Design review of a nanobody against an OsmC family peroxiredoxin

The target is an OsmC family peroxiredoxin from Methanomicrobia: MTEKRAFTNEVAWKGGYQGELCFAEGQRIDFALPEEFGGVAGFLSPEDLYVAAANACFLTTTLNRARKYGVDLEAFHSSAEGIMEPAADGRAITRISIKVRLRAKGNCQTMEKMMAEVASSAPVIRSMKTGVDVDIQVE

The starting nanobody, numbered sequentially along its chain, is: QVQLVESGGGLVQAGGSLRLSCAASGSIAGAIKAGWYRQAPGKQRELVAAIFNGIVKLYADSVKGRFTLSRDNAKNTVYLQMNSLKPEDTAVYYCNVLLENEYWGQGTQVTVSS

Modelled complex:
Amino acid sequence: MTEKRAFTNEVAWKGGYQGELCFAEGQRIDFALPEEFGGVAGFLSPEDLYVAAANACFLTTTLNRARKYGVDLEAFHSSAEGIMEPAADGRAITRISIKVRLRAKGNCQTMEKMMAEVASSAPVIRSMKTGVDVDIQVE
Amino acid sequence: QVQLVESGGGLVQAGGSLRLSCAASGSIAGAIKAGWYRQAPGKQRELVAAIFNGIVKLYADSVKGRFTLSRDNAKNTVYLQMNSLKPEDTAVYYCNVLLENEYWGQGTQVTVSS
Repeated sequence: MTEKRAFTNEVAWKGGYQGELCFAEGQRIDFALPEEFGGVAGFLSPEDLYVAAANACFLTTTLNRARKYGVDLEAFHSSAEGIMEPAADGRAITRISIKVRLRAKGNCQTMEKMMAEVASSAPVIRSMKTGVDVDIQVE
Repeated sequence: QVQLVESGGGLVQAGGSLRLSCAASGSIAGAIKAGWYRQAPGKQRELVAAIFNGIVKLYADSVKGRFTLSRDNAKNTVYLQMNSLKPEDTAVYYCNVLLENEYWGQGTQVTVSS
């Protein structure tokens, strides 16, 4: 078994429905309860961060697997949508859809092997209860 | 150990639609890959669309926005909805599933007339 890794951050309440995240290297993000849930417009929300984590994880996992297989990734763009809806025990993000456009140099068999590993190894996505679907268009 | 039977191929005019089905004789829910390949005369077999580990769908550039892969685990069936068909889509379409082994269907002919 490999070594455990910890990822830490701190939240400070800034009054009202607003907070500030501070990450280990000093990065700071203002966030708030979403306006549609009685909060404040113009801020990132916990929901935005959750969906962003899935989207970002797909890119970093793809980069890692592309390096492993020697795939020359020339372009990558992805958009993600998370759906918040009523569920049996309250509101939840029940699905995240990621749409990817990428361009890469490599043969079809190598691309397929790479994608199988990306699909099975994306650690943040694998950690979610939310179902995540990814549609990839190779250009 | 797993048999794959394709259906839904045929002759269609350009701009038309077809829905291919691939019925598996056993569970495909745990498949590493499930999808469709095609082979036109004189060409190598090429990936059309596949879903990896039930999560990542990959579509070839040539079918961008026109084809939709789906599956029904309760029926052990993989579908390919093919819209806005072009003569260039003419090929034998093969179902493919990777479980403990790689399984292929017999192929179904799709012919798109201009």

Nothing here is measured in a lab: every structure and every effect is a computed prediction.

The first candidate combines N53R, I55V and Y59R in the binder's CDR2. Once they are introduced, the nanobody is predicted to become a far weaker binder. In the starting design, N53 hydrogen-bonds to the backbone of target A116 and rests against A119, while I55 and Y59 pair backbone to backbone with V134 and I136 of a target strand. The candidate cannot be placed reliably on the target, and no single change can be blamed. The starting design remains the incumbent.

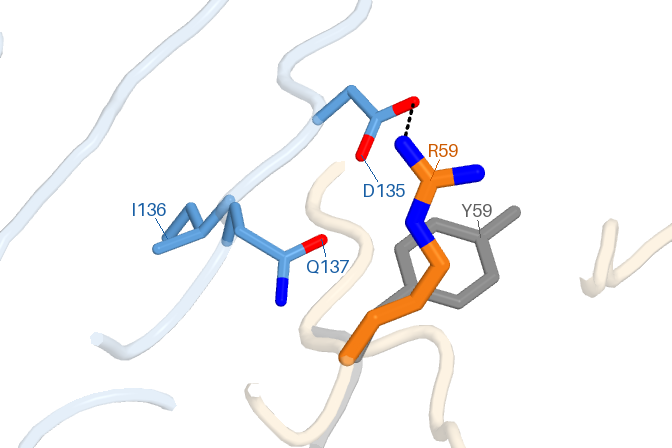
Y59R is shown with the old side chain in gray, the new one in orange, and target D135, I136 and Q137 in blue. The close-ups each come from a single predicted structure, whose polar contacts are dashed; the text counts only contacts that most of the models share.

The binder is next changed by F52N in CDR2, and what follows is a large predicted impairment. The F52 ring lies against E112, M115 and A116 on a target helix. With asparagine, no dependable complex emerges, plausibly because a small polar amide cannot cover that largely nonpolar patch.

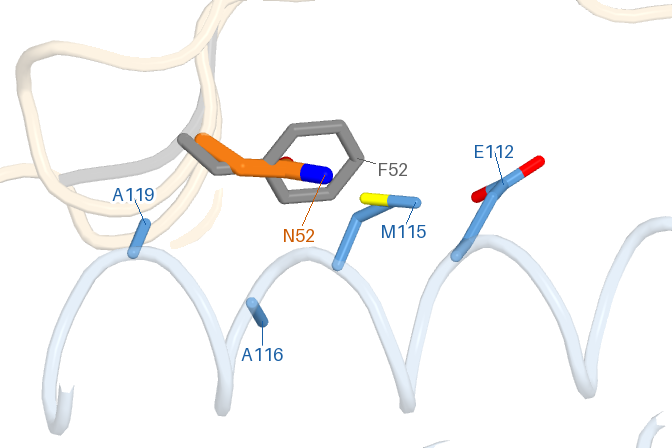
F52N is overlaid on the earlier design's pose beside target E112, M115, A116 and A119.

Following K57R in CDR2, the nanobody is predicted to bind far more strongly. K57 makes backbone hydrogen bonds with target V134 and I136 and leans on D135. Arginine keeps the backbone pairing and forms salt bridges with target D133 and D135, probably because its broad guanidinium group reaches these carboxylates more readily than lysine's amine. The backbone of binder G65 also gains a hydrogen bond to target Q137. This candidate becomes the incumbent.

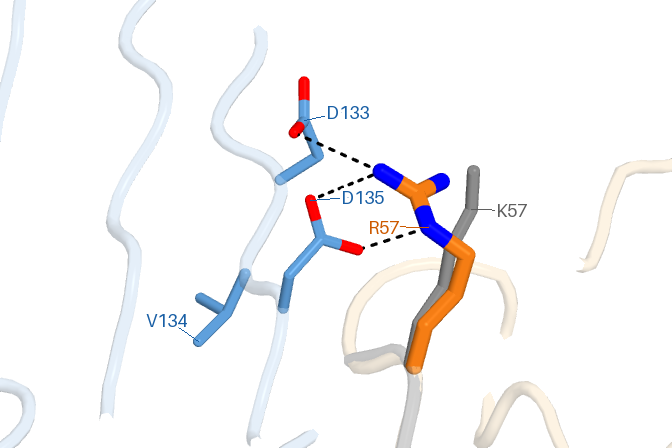
K57R is shown with target D133, V134 and D135.

Once K33R in CDR1, I55W in CDR2 and L98E in CDR3 are added, the nanobody becomes a tighter binder in the prediction. I55 offers only its backbone bond to target V134. Tryptophan keeps it, nestles among target F58, A119, A122, I125, V132 and V134, and hydrogen-bonds to the A119 backbone. Position 33 trades a salt bridge with target E112 for a glancing contact, and position 98 makes no lasting contact before or after. Binder N53 loses its bond to target A116, and binder V56 its contact with V134. Burying the indole in a hydrophobic pocket is the likeliest source of the gain, though it is not tested alone. All three changes pass into the new incumbent.

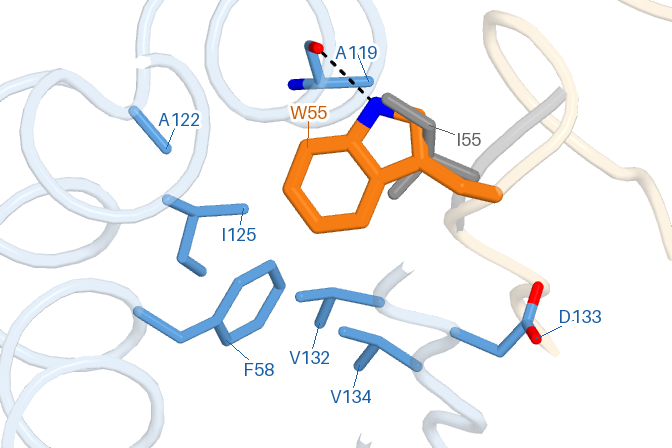
I55W is shown with target F58, A119, A122, I125, V132, D133 and V134.

The incumbent is changed by R57L, L58Y and Y59N, and predicted binding falls sharply. This stretch of CDR2 runs along the target strand: R57 bridges to target D135, L58 sits against target M115, I136 and V138, and the Y59 backbone pairs with I136 and V138. The candidate has no trustworthy pose, so lost charge, crowding at 58 and the missing ring at 59 all remain possible causes.

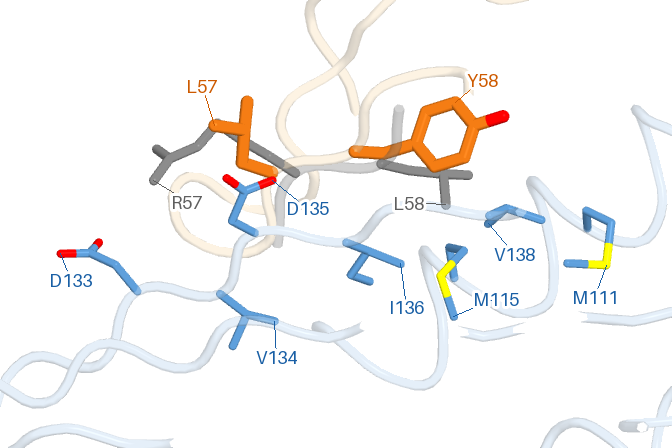
R57L and L58Y are shown with target M111, M115, D133, V134, D135, I136 and V138.

Following Y59W alone, the nanobody is expected to bind far more weakly. Tryptophan keeps the backbone bond to target I136 and adds a hydrogen bond to D135, but loses the pairing with V138. Binder L47, L58 and G65 also let go of target C108, M115 and Q137, respectively. A salt bridge from binder R57 to target D133 and contact between binder K64 and target Q137 do not compensate. The larger ring seems to unseat this end of the interface.

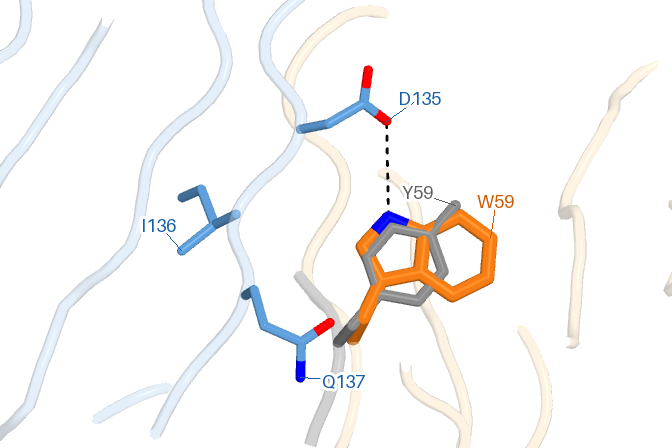
Y59W is shown with target D135, I136 and Q137.

Once N53Y, R57P and Y59G are introduced, the nanobody is modelled as a much weaker binder. In the incumbent, N53 touches target A119, while R57 and Y59 hold the target strand through their backbones. Proline lacks the amide hydrogen that strand pairing uses, and glycine tends to loosen strands. Either could matter, but there is no reliable complex to inspect.

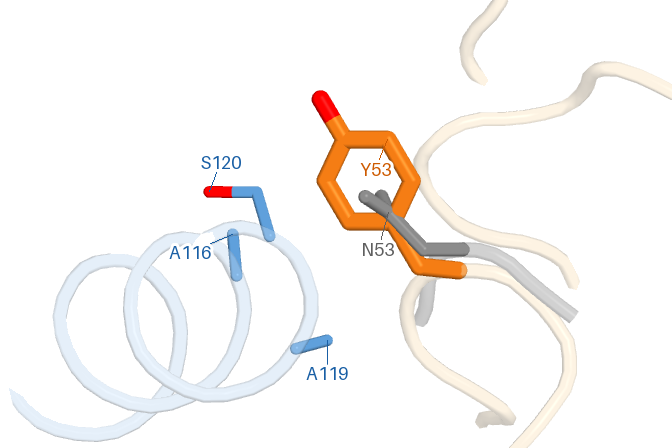
N53Y is overlaid on the earlier design's pose beside target A116, A119 and S120.

The binder is changed by F52I, W55Y and L99T, with a severe predicted impairment. F52 covers the target helix and W55 fills the neighbouring pocket, whereas L99 in CDR3 has no stable contact. Shrinking both aromatic residues may cost too much buried surface, though the candidate's placement is too uncertain to confirm this.

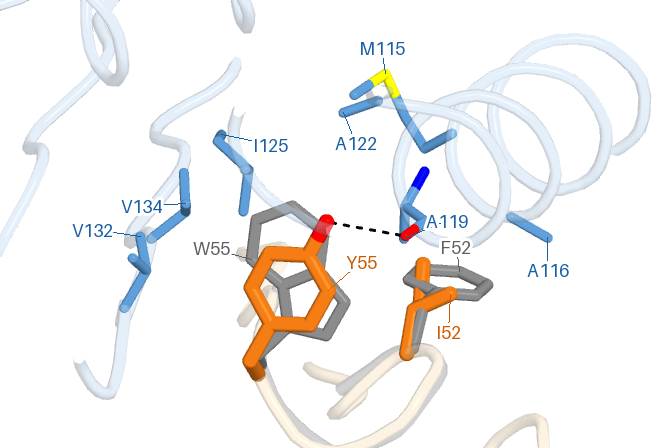
W55Y and F52I are shown with target M115, A116, A119, A122, I125, V132 and V134.

Following F52R, computed binding is far weaker. The ring's contacts with target E112, M115 and A116 give way to no credible arrangement. Although E112 offers a nearby negative charge, arginine fares poorly just as asparagine does, suggesting that nonpolar packing is what counts here.

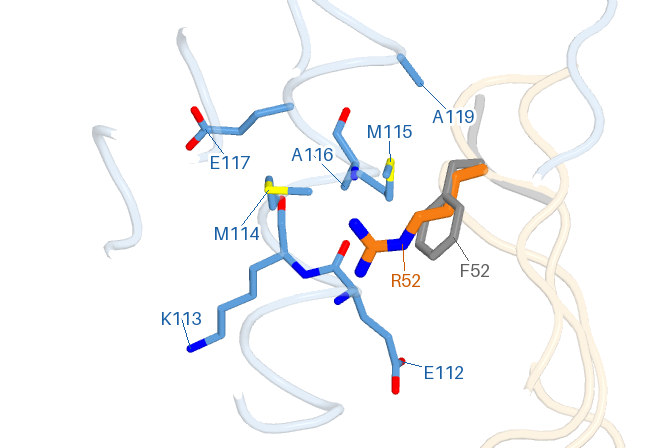
F52R is overlaid on the earlier design's pose beside target E112 through E117 and A119.

Once I32W, N53Y and R57F are introduced, the predicted result is a far weaker binder. I32 in CDR1 only grazes target A116, N53 rests on A119, and R57 pairs with the charge of D135. The new rings could crowd the helix, and phenylalanine cannot form a salt bridge, but without a settled pose these effects cannot be separated.

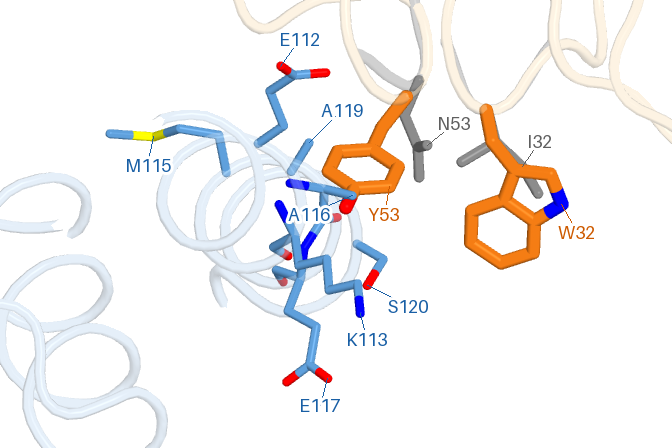
N53Y and I32W are overlaid on the earlier design's pose beside target E112, K113, M115, A116, E117, A119 and S120.

The binder is changed by Y59S, and a large loss of predicted binding follows. Serine retains the backbone bond to target I136 but not to V138. As with tryptophan, binder L47, L58 and G65 lose their respective contacts with target C108, M115 and Q137, while binder K64 settles against Q137. Similar losses from a larger and a smaller residue suggest that the side chain at 59 helps position the surrounding backbone.

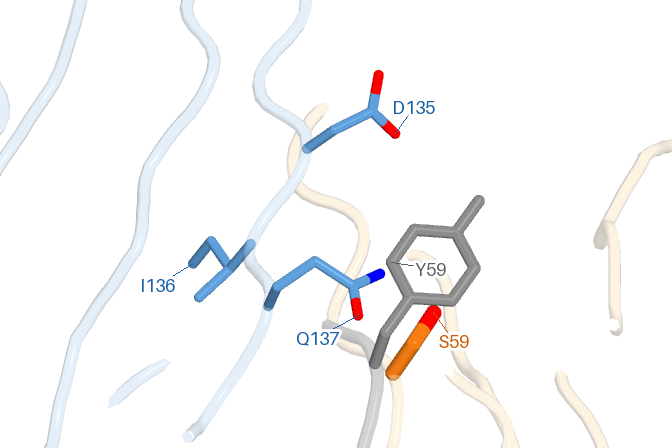
Y59S is shown with target D135, I136 and Q137.

Following F52I, R57W and L58K, the nanobody is predicted to bind much more weakly. The changes remove the ring on the target helix and the charge facing target D135, and put a lysine where leucine meets the hydrophobic target residues M115, I136 and V138. Each is a plausible liability, but no convincing complex is available to distinguish them.

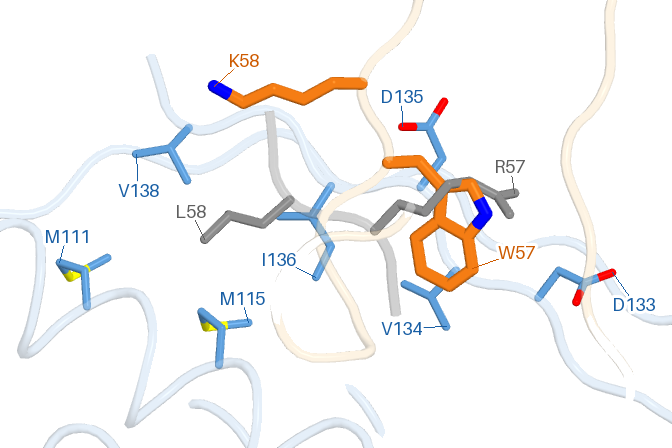
R57W and L58K are shown with target M111, M115, D133, V134, D135, I136 and V138.

Once Y59F is introduced, the nanobody is predicted to be neither appreciably tighter nor weaker. Phenylalanine preserves the backbone pairing with target I136 and V138, and only the contact of binder L47 with target C108 disappears. That contact and the tyrosine hydroxyl both appear dispensable. Set beside tryptophan and serine, the result points to a six-membered ring as the useful feature. The incumbent keeps Y59.

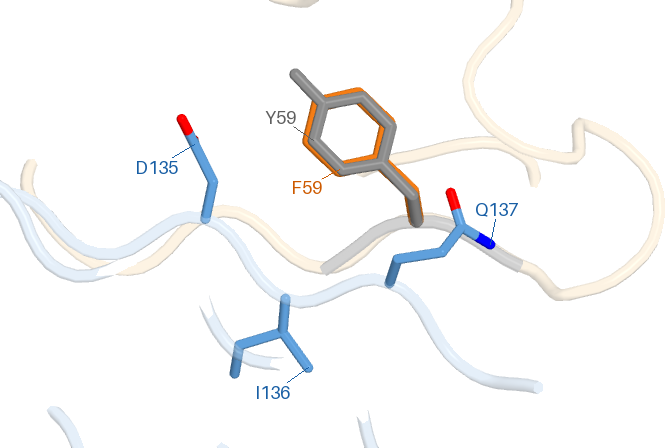
Y59F is shown with target D135, I136 and Q137.

The binder is changed by R57L alone, and modelled binding is heavily impaired. Leucine keeps the backbone bonds to target V134 and I136 and still touches D135, but the salt bridge is gone. With no other contact lost, this is the clearest sign that the bridge matters. It also fits the poorer showing of lysine, which carries the charge but does not form the bridge.

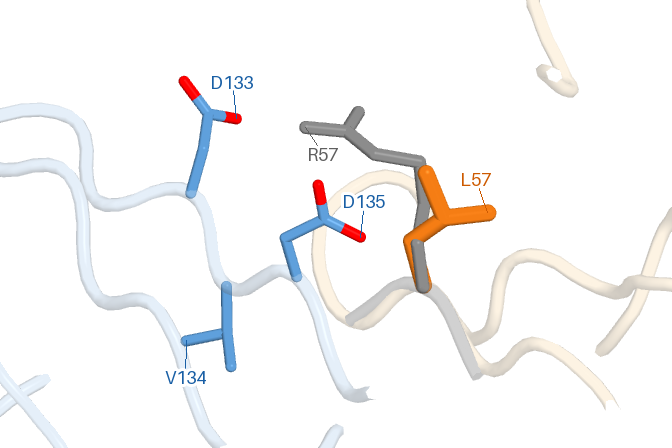
R57L is shown with target D133, V134 and D135.

Following I32V, R57E and Y59F, the nanobody is expected to bind far more weakly. I32 merely brushes target A116 and Y59F is tolerated alone, so suspicion falls on R57E, which replaces the salt bridge with a negative charge near target D133 and D135. Repulsion remains an inference, since the candidate finds no well-defined position.

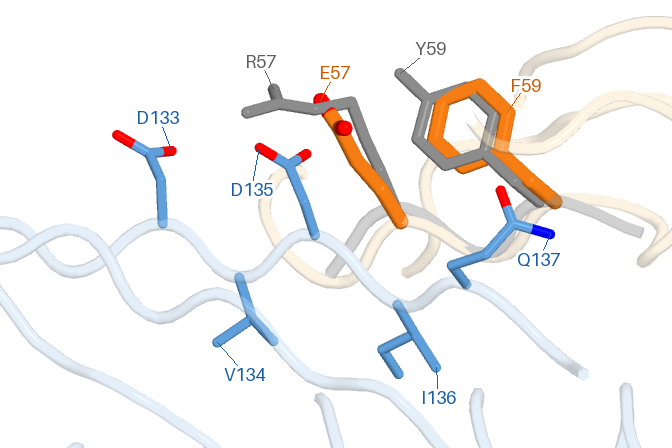
R57E and Y59F are overlaid on the earlier design's pose beside target D133 through Q137.

Once F52N is introduced into the current incumbent, it again becomes a far weaker predicted binder. The ring that covers target E112, M115 and A116 is removed, and no reliable complex remains. Even with W55 and R57 present, the interface appears to depend on this packing.

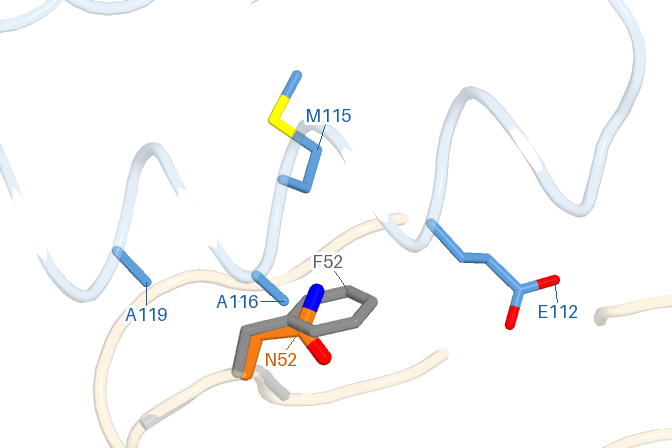
F52N is overlaid on the earlier design's pose next to target E112, M115, A116 and A119.

The best design carries K33R, I55W, K57R and L98E. Its interface is modelled with confidence, and its predicted binding is far better than that of the start. Its sequence is: QVQLVESGGGLVQAGGSLRLSCAASGSIAGAIRAGWYRQAPGKQRELVAAIFNGWVRLYADSVKGRFTLSRDNAKNTVYLQMNSLKPEDTAVYYCNVELENEYWGQGTQVTVSS

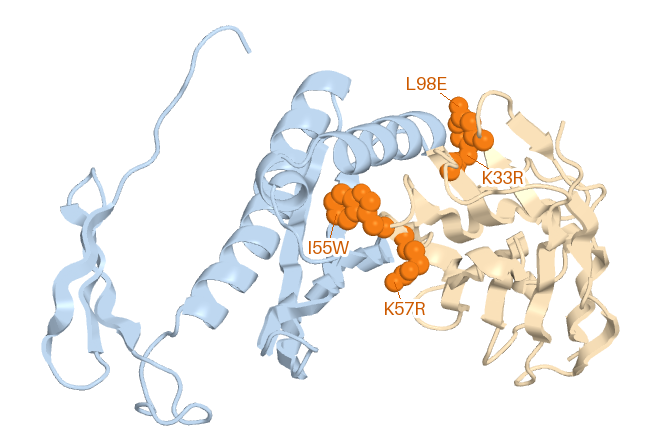
The whole final complex shows the target in pale blue, the binder in pale orange and the side chains that differ from the start as orange spheres.

The predictions favor a binder whose CDR2 pairs its backbone with the target strand at V134, I136 and V138 while its side chains cover the adjoining helix. On the binder, they favor phenylalanine at 52 against target E112, M115 and A116, arginine at 57 for the salt bridge to target D135, and tyrosine or phenylalanine at 59. Tryptophan at 55 suits the hydrophobic pocket around target A119, I125 and V132, and leucine at 58 suits target M115, I136 and V138, although neither position is varied alone. K33R and L98E are carried along without evidence of a benefit of their own.

The predictions argue against polar or charged replacements at 52, any residue at 57 that gives up the salt bridge, and side chains at 59 much smaller or larger than tyrosine. Even where the visible contacts run through the backbone, as at 59, the side chain is not free to vary.